Researcher: The target is a peptidoglycan binding-like domain-containing protein from Alphaproteobacteria: MTRLTKPVGQAVQNQPGDARYVQFLLNEWRALRGMEALAVDGIVGPLTNAAIRAFQQAETGLVDGQVDRDGPSIKKLEALHIATIVAHVNPIDPYSIHSGLPPVLGTLTPERMADHYLDELRKAQG

The starting antibody Fv is: VH: EVQLVQSGAEVKKPGESLKISCRGSGYTFTDSFIGWVRQMPGKGLEWMGIIYPGNSGTRYSPSFQGQVTISADKSINTAYLQWSSLKASDTAMYYCARKPTRKQIGELPKDYWGQGTLVTVSS VL: DIQMTQSPSSLSASVGDRVTITCRASQSDYSVVNWYQQKPGKTPKLLIYADYFLGSGVPSRFSGSGSGTDFTLTISSLQPEDFATYYCQQESIFYPSSFGQGTKVEIK

Predicted starting complex, target first:
Amino acid sequence: MTRLTKPVGQAVQNQPGDARYVQFLLNEWRALRGMEALAVDGIVGPLTNAAIRAFQQAETGLVDGQVDRDGPSIKKLEALHIATIVAHVNPIDPYSIHSGLPPVLGTLTPERMADHYLDELRKAQG
Amino acid sequence: EVQLVQSGAEVKKPGESLKISCRGSGYTFTDSFIGWVRQMPGKGLEWMGIIYPGNSGTRYSPSFQGQVTISADKSINTAYLQWSSLKASDTAMYYCARKPTRKQIGELPKDYWGQGTLVTVSS
Amino acid sequence: DIQMTQSPSSLSASVGDRVTITCRASQSDYSVVNWYQQKPGKTPKLLIYADYFLGSGVPSRFSGSGSGTDFTLTISSLQPEDFATYYCQQESIFYPSSFGQGTKVEIK
Repeated sequence: MTRLTKPVGQAVQNQPGDARYVQFLLNEWRALRGMEALAVDGIVGPLTNAAIRAFQQAETGLVDGQVDRDGPSIKKLEALHIATIVAHVNPIDPYSIHSGLPPVLGTLTPERMADHYLDELRKAQG
Repeated sequence: EVQLVQSGAEVKKPGESLKISCRGSGYTFTDSFIGWVRQMPGKGLEWMGIIYPGNSGTRYSPSFQGQVTISADKSINTAYLQWSSLKASDTAMYYCARKPTRKQIGELPKDYWGQGTLVTVSS
Repeated sequence: DIQMTQSPSSLSASVGDRVTITCRASQSDYSVVNWYQQKPGKTPKLLIYADYFLGSGVPSRFSGSGSGTDFTLTISSLQPEDFATYYCQQESIFYPSSFGQGTKVEIK
């Protein structure tokens, strides 16, 4: 199950919170490829639409310009975010507070840290 | 260029101690985890444990906890795998592998393995 | 701890065949699965990371899929250079990493 509430992209009614969430997740993928970060502003313009299509062309093989709720694009983006957390959370002591994480994460159980990241990211984006 | 260079092959007898090394270059050594992987002859890969050289923290697979010691010397960009008393069953190829952290933002997930250290333990 | 059970342990296939290798995790949690290829005498090579994503320089005939406890590596059209042993690996925030036992892919 994914954290997206409505579709994001071309020819859909973009909710600003969902759009910011997708922009943030796309930025993790773009950083791996040395691409410039999108503005995380909730505005789905030409740059965000091009980024969705580029991600889809590279990673899903179905390029429709739409990140659907529970579709392949959002599932892959969220899996990548989990992998990013696994790489950046302290696997030596997963209960410790990591630099750059919200302070509340230091009180969560290890099983909930990845899920919390996705929930807090979605809430912070609106 | 990121490289992991491991120490050379070892031939030892049961009961002897051994410390093999993995030297990292081409990146900031204290910003990545180093993992160790065993492969017994003709067998699969076994994850042994991991170290963060920045603080020397370690985590072991339950199968290897208490059986080996993983350590690092950040002054020479080197991680170590160590036995206090080798057994014939320790005969295997041993690999080190680099796992990036968020401090290496912008790097594609790329698998950096050392070339392996063959350890042979026979009487 | 998370055990990865890989199947089949070996298979024989012809060039051009579609090959499917599976891994089952002993429990579901916040983790991802990587896939590696290893040829005799060589270091393992990353094929798939984070369940779905191709590693650097990996041909598009390789793909990863799965969710929960069931994960699959697919080779859409087997090539002569794909005869090797394949391993899944889980990575978790909370548990030590682990590999599946491997699947040897041989020429039929």

How does it sit?

Modeller: Mainly, its light chain lies against the target's helices: light F53 meets F55, E59, K76 and L80, and light I93 meets I85, V86 and A114. Heavy F33 and heavy R59 hold a loop at P91 and I92. Numbering is sequential along each chain, and residues without a heavy or light label are the target's. All structures and binding effects here are predictions, not experimental findings.

Researcher: The first step pairs light Y49P with light F94L. The tyrosine grazes L32, R33 and L80; the phenylalanine rests on P110, E111 and M113. What's the predicted outcome?

Modeller: A large reduction, with no reliable pose. Proline may distort the framework, or leucine may cover too little surface.

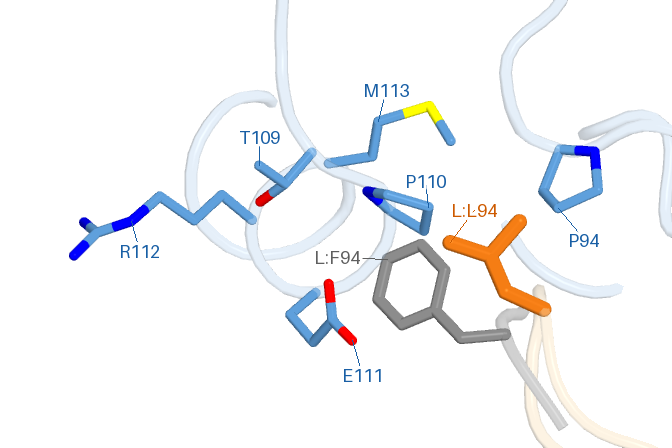
Light F94L overlaid on the parent's pose near P110, E111 and M113, with the old side chain gray, the new orange and target residues blue. These views use one predicted model apiece and draw its polar contacts as dashes; the text counts only contacts that most of the models share.

Researcher: Heavy G106 skims A31 and L32, and light D51 skims A79. True or false: heavy G106P with light D51T would boost affinity.

Modeller: True, predicted affinity rises greatly, making this the parent. The proline and light Y49 both settle against L32, while the threonine makes no lasting contact. Stiffening heavy CDR3 or removing a charge beside a nonpolar surface could explain it.

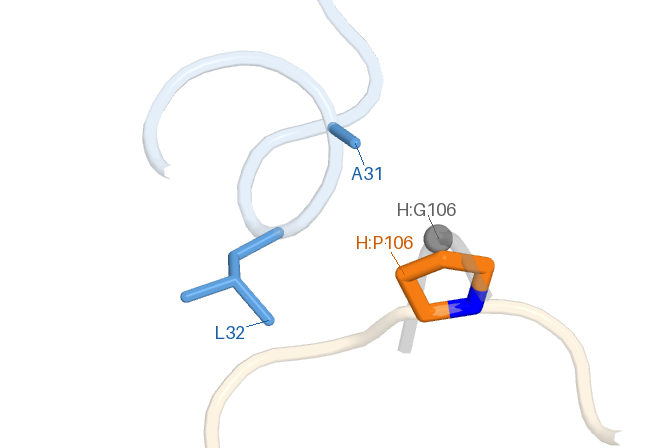
Heavy G106P beside A31 and L32.

Researcher: Heavy R102 now touches T84 and H88, and light F53 keeps its starting contacts. Which binds more tightly, the parent or heavy R102L with light F53P?

Modeller: The parent is predicted to, by far. The variant has no dependable placement. Losing a well-packed aromatic ring is a plausible cause, though the arginine goes too.

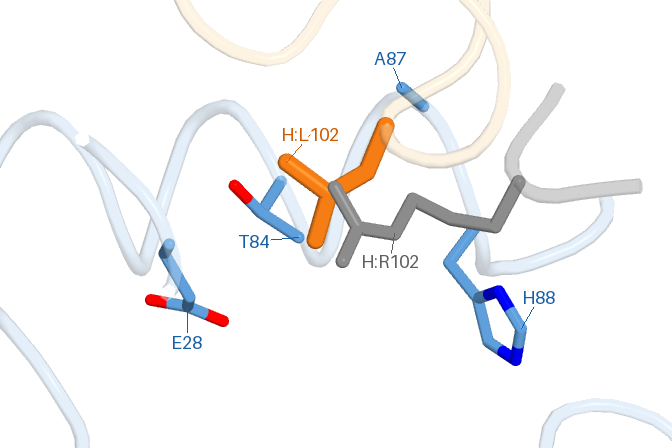
Heavy R102L overlaid on the parent's pose near T84 and H88.

Researcher: Light Y52 lies on K76 and A79, and light Y95 on P110. What comes of light Y52F with light Y95I?

Modeller: No meaningful shift in predicted binding, so the parent stays. Both replacements keep those contacts, suggesting that neither hydroxyl is essential.

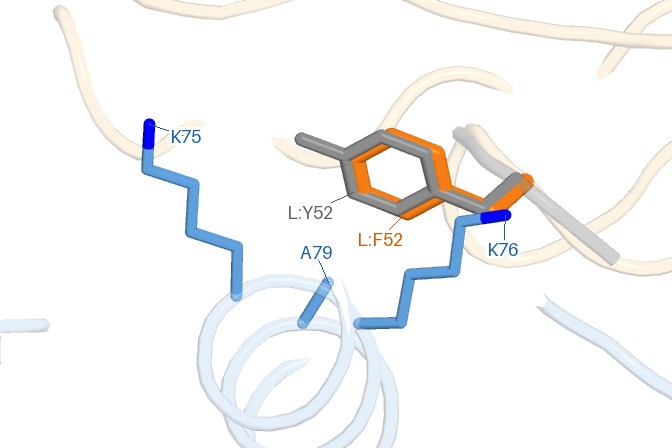
Light Y52F beside K75, K76 and A79.

Researcher: Next are heavy I51V and heavy P109F, at positions without steady contact, plus light F94Y, where the ring touches P94, Y95, P110 and M113. Would affinity rise?

Modeller: Yes, predicted affinity goes up, and all three carry forward. Heavy F109 reaches L32, L80, A83 and T84, light Y94 keeps P110 and M113, and heavy V51 stays off the target. Covering that largely nonpolar patch is the likeliest reason, but no variant isolates it.

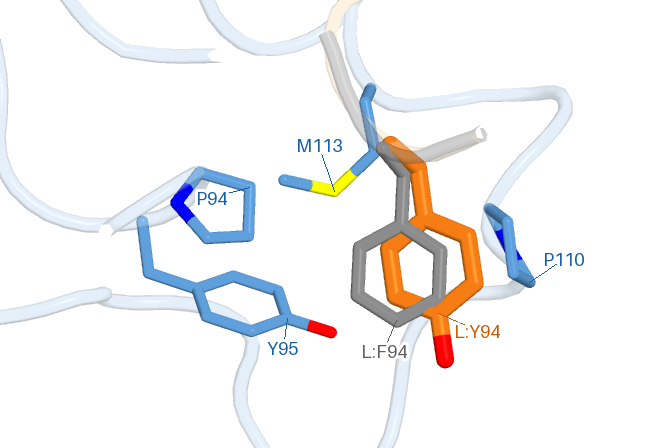
Light F94Y among P94, Y95, P110 and M113.

Researcher: Compare the parent with heavy N55M plus light Y94W. The asparagine brushes I92, and the tyrosine sits on P110 and M113. Which binds better?

Modeller: Neither; the predictions look equivalent, and the parent stands. Methionine finds H98, while tryptophan covers P94, Y95 and P110 but gives up M113. Light position 94 seems to accept several aromatic shapes.

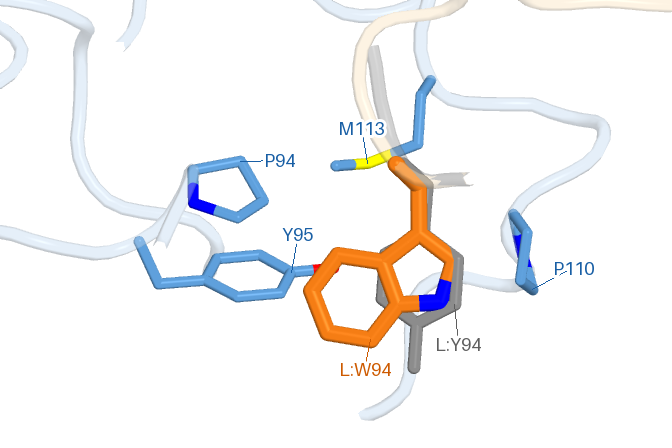
Light Y94W among P94, Y95, P110 and M113.

Researcher: Heavy F33 leans on P91 and I92, and light Y95 on P110. What's the outcome of heavy F33W with light Y95S?

Modeller: No real change is predicted, and neither is kept. Tryptophan retains only P91, serine lets go of P110, and heavy Y52 leaves I92. Those lost contacts may contribute little.

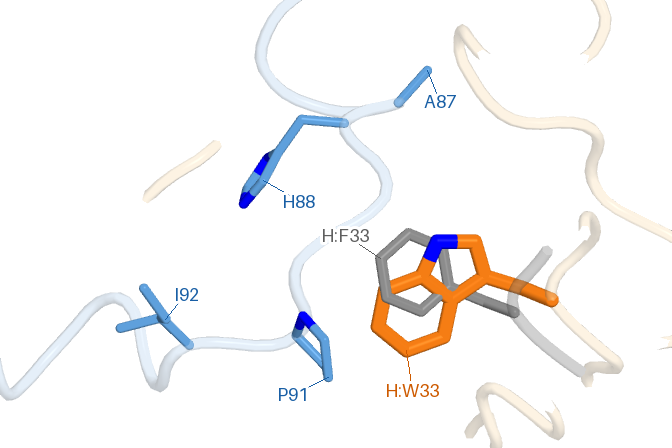
Heavy F33W near P91 and I92.

Researcher: Light V32 nestles against A79, I82 and A83, and light Y94 against P110 and M113. True or false: light V32W with light Y94R would strengthen binding.

Modeller: False; predicted affinity falls steeply, so both are dropped. Tryptophan touches V86 instead, arginine finds no steady partner, and light I93 loses I85. Probably the tryptophan is too bulky against the helix, or the charge suits the proline and methionine surface poorly.

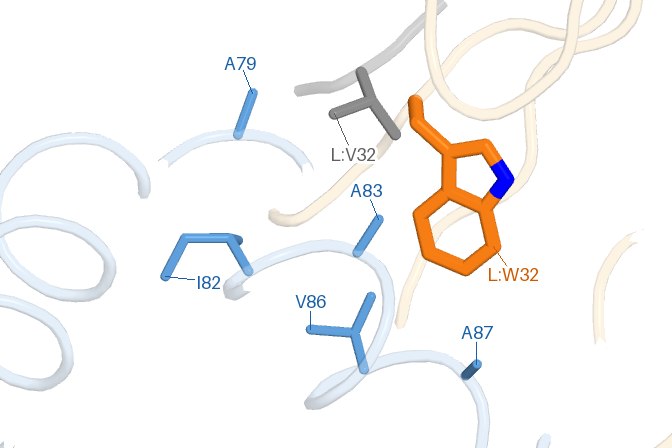
Light V32W near A79, I82, A83 and V86.

Researcher: Heavy I105 rests on A31, and light Y52 on K76 and A79. Which binds more tightly, the parent or heavy I105D with light Y52F?

Modeller: The variant is predicted to, and becomes the parent. Phenylalanine keeps both contacts, while aspartate only grazes L32. Heavy T101 gains a hydrogen bond to the A87 backbone, and heavy K103 and heavy L108 meet H88, although heavy F33 leaves I92. Light Y52F was in a neutral pair earlier, so the aspartate may help by rearranging heavy CDR3, but that is an inference.

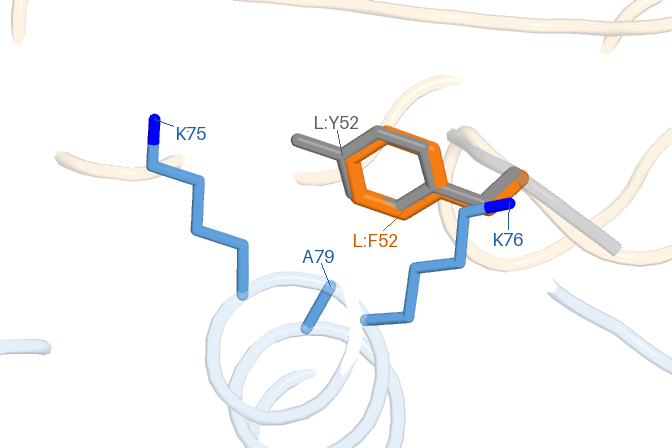
Light Y52F next to K75, K76 and A79.

Researcher: What about light Y49R with light F53L? The tyrosine touches L32, and the phenylalanine F55, E59, K76 and L80.

Modeller: A large predicted reduction, without a trustworthy pose, so the parent remains. Two rings disappear together; arginine may be too polar for L32, and leucine too small for its site.

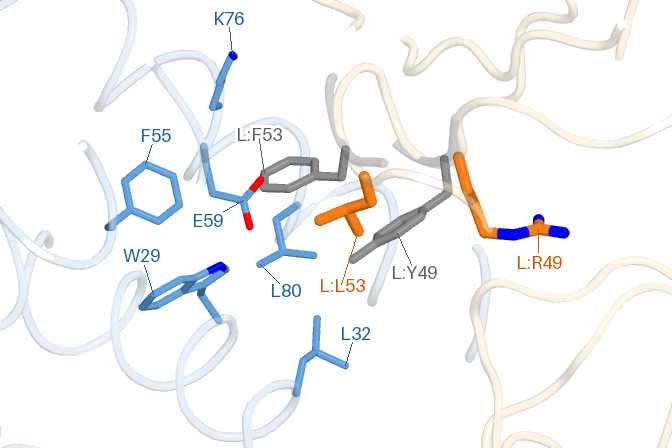
Light F53L and light Y49R near L32, F55, E59, K76 and L80.

Researcher: With light Y49 on L32 and light A50 on L80, would light Y49V plus light A50V raise affinity?

Modeller: No, predicted affinity drops sharply, and neither is retained. No convincing pose emerges. Valine may fall short of L32 at the first position or crowd L80 at the second.

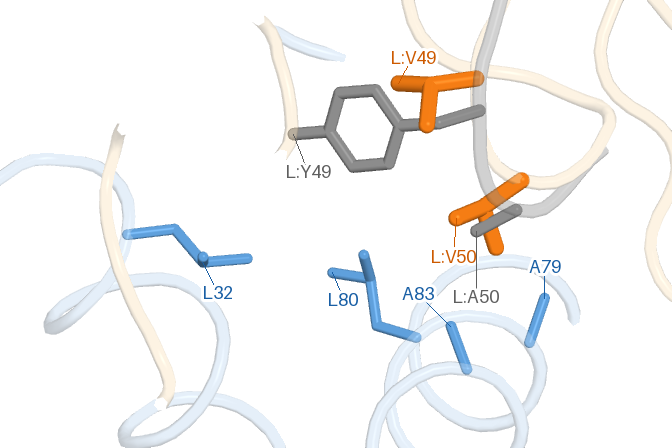
Light A50V and light Y49V near L32, A79, L80 and A83.

Researcher: Heavy R102 now only brushes H88, light S28 brushes E111, and light F52 lies on K76 and A79. Is the parent tighter, or heavy R102H with light S28Y and light F52W?

Modeller: The parent, by a wide predicted margin. Histidine and tyrosine remain glancing contacts, and tryptophan loses A79. The heavy T101 hydrogen bond and the heavy L108 contact with H88 vanish, so a disturbed heavy CDR3 may be involved.

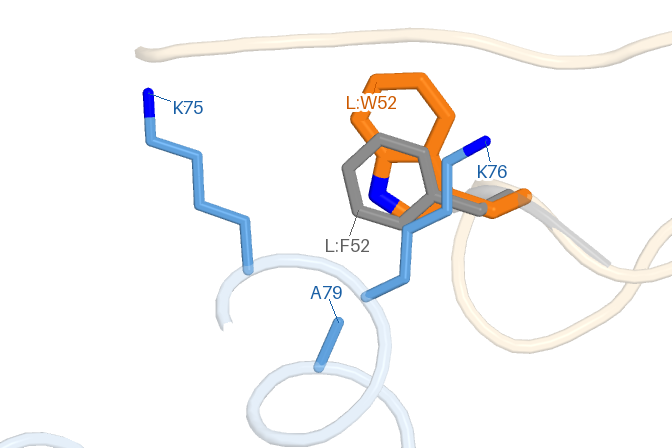
Light F52W beside K75, K76 and A79.

Researcher: Heavy R102 grazes H88, heavy P106 grazes A31 and L32, and light S92 grazes V86. What follows from heavy R102Y, heavy P106T and light S92D?

Modeller: A large reduction in predicted binding; the parent is kept. The pose shifts, with tyrosine reaching L32, T84 and L121, threonine out of steady contact and aspartate still skimming V86. Heavy T101 and heavy L108 lose their hold on A87 and H88, which apparently outweighs the new packing.

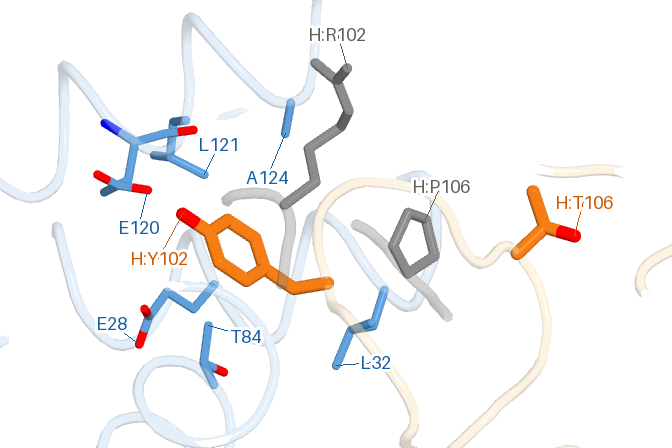
Heavy R102Y and heavy P106T near L32, T84 and L121, with the parent overlaid on the new pose.

Researcher: Light D29 touches E111, and light Y95 touches P110. True or false: light D29H with light Y95F would boost affinity.

Modeller: False; predicted affinity goes down. Both contacts persist and heavy L108 adds T84, so the contacts don't explain the decline.

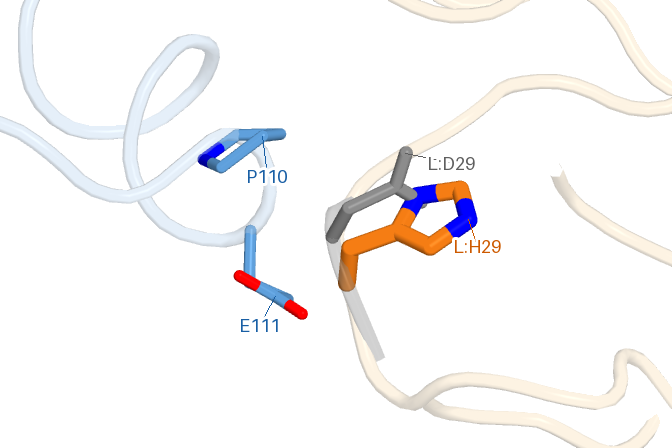
Light D29H beside P110 and E111.

Researcher: Which design is best overall?

Modeller: The standing parent, confidently placed and predicted to bind far better than the start. It carries heavy I51V, I105D, G106P and P109F, and light D51T, Y52F and F94Y: VH: EVQLVQSGAEVKKPGESLKISCRGSGYTFTDSFIGWVRQMPGKGLEWMGIVYPGNSGTRYSPSFQGQVTISADKSINTAYLQWSSLKASDTAMYYCARKPTRKQDPELFKDYWGQGTLVTVSS VL: DIQMTQSPSSLSASVGDRVTITCRASQSDYSVVNWYQQKPGKTPKLLIYATFFLGSGVPSRFSGSGSGTDFTLTISSLQPEDFATYYCQQESIYYPSSFGQGTKVEIK

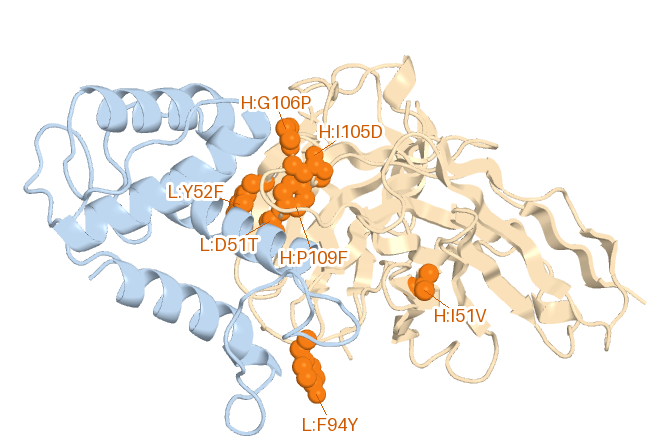
The final complex, with the target pale blue, the binder pale orange and side chains differing from the start as orange spheres.

Researcher: What does this target want from a binder?

Modeller: The predictions favor nonpolar coverage of its helices: aromatic rings at heavy 109 and light 49 around L32, light 53 by F55 and L80, light 52 on K76 and A79, and light 94 at P110. They favor compact side chains at light 32 and 50, and a hydrophobic one at light 93. Heavy CDR3 fares best with proline at 106, aspartate at 105 and a grip on A87 and H88, while heavy F33 and heavy R59 hold P91. Light 95 seems more forgiving.

They disfavor replacing light Y49, light F53 or heavy R102, adding bulk at light 32, and putting arginine at light 94. Those substitutions always came with others, so each warning is provisional.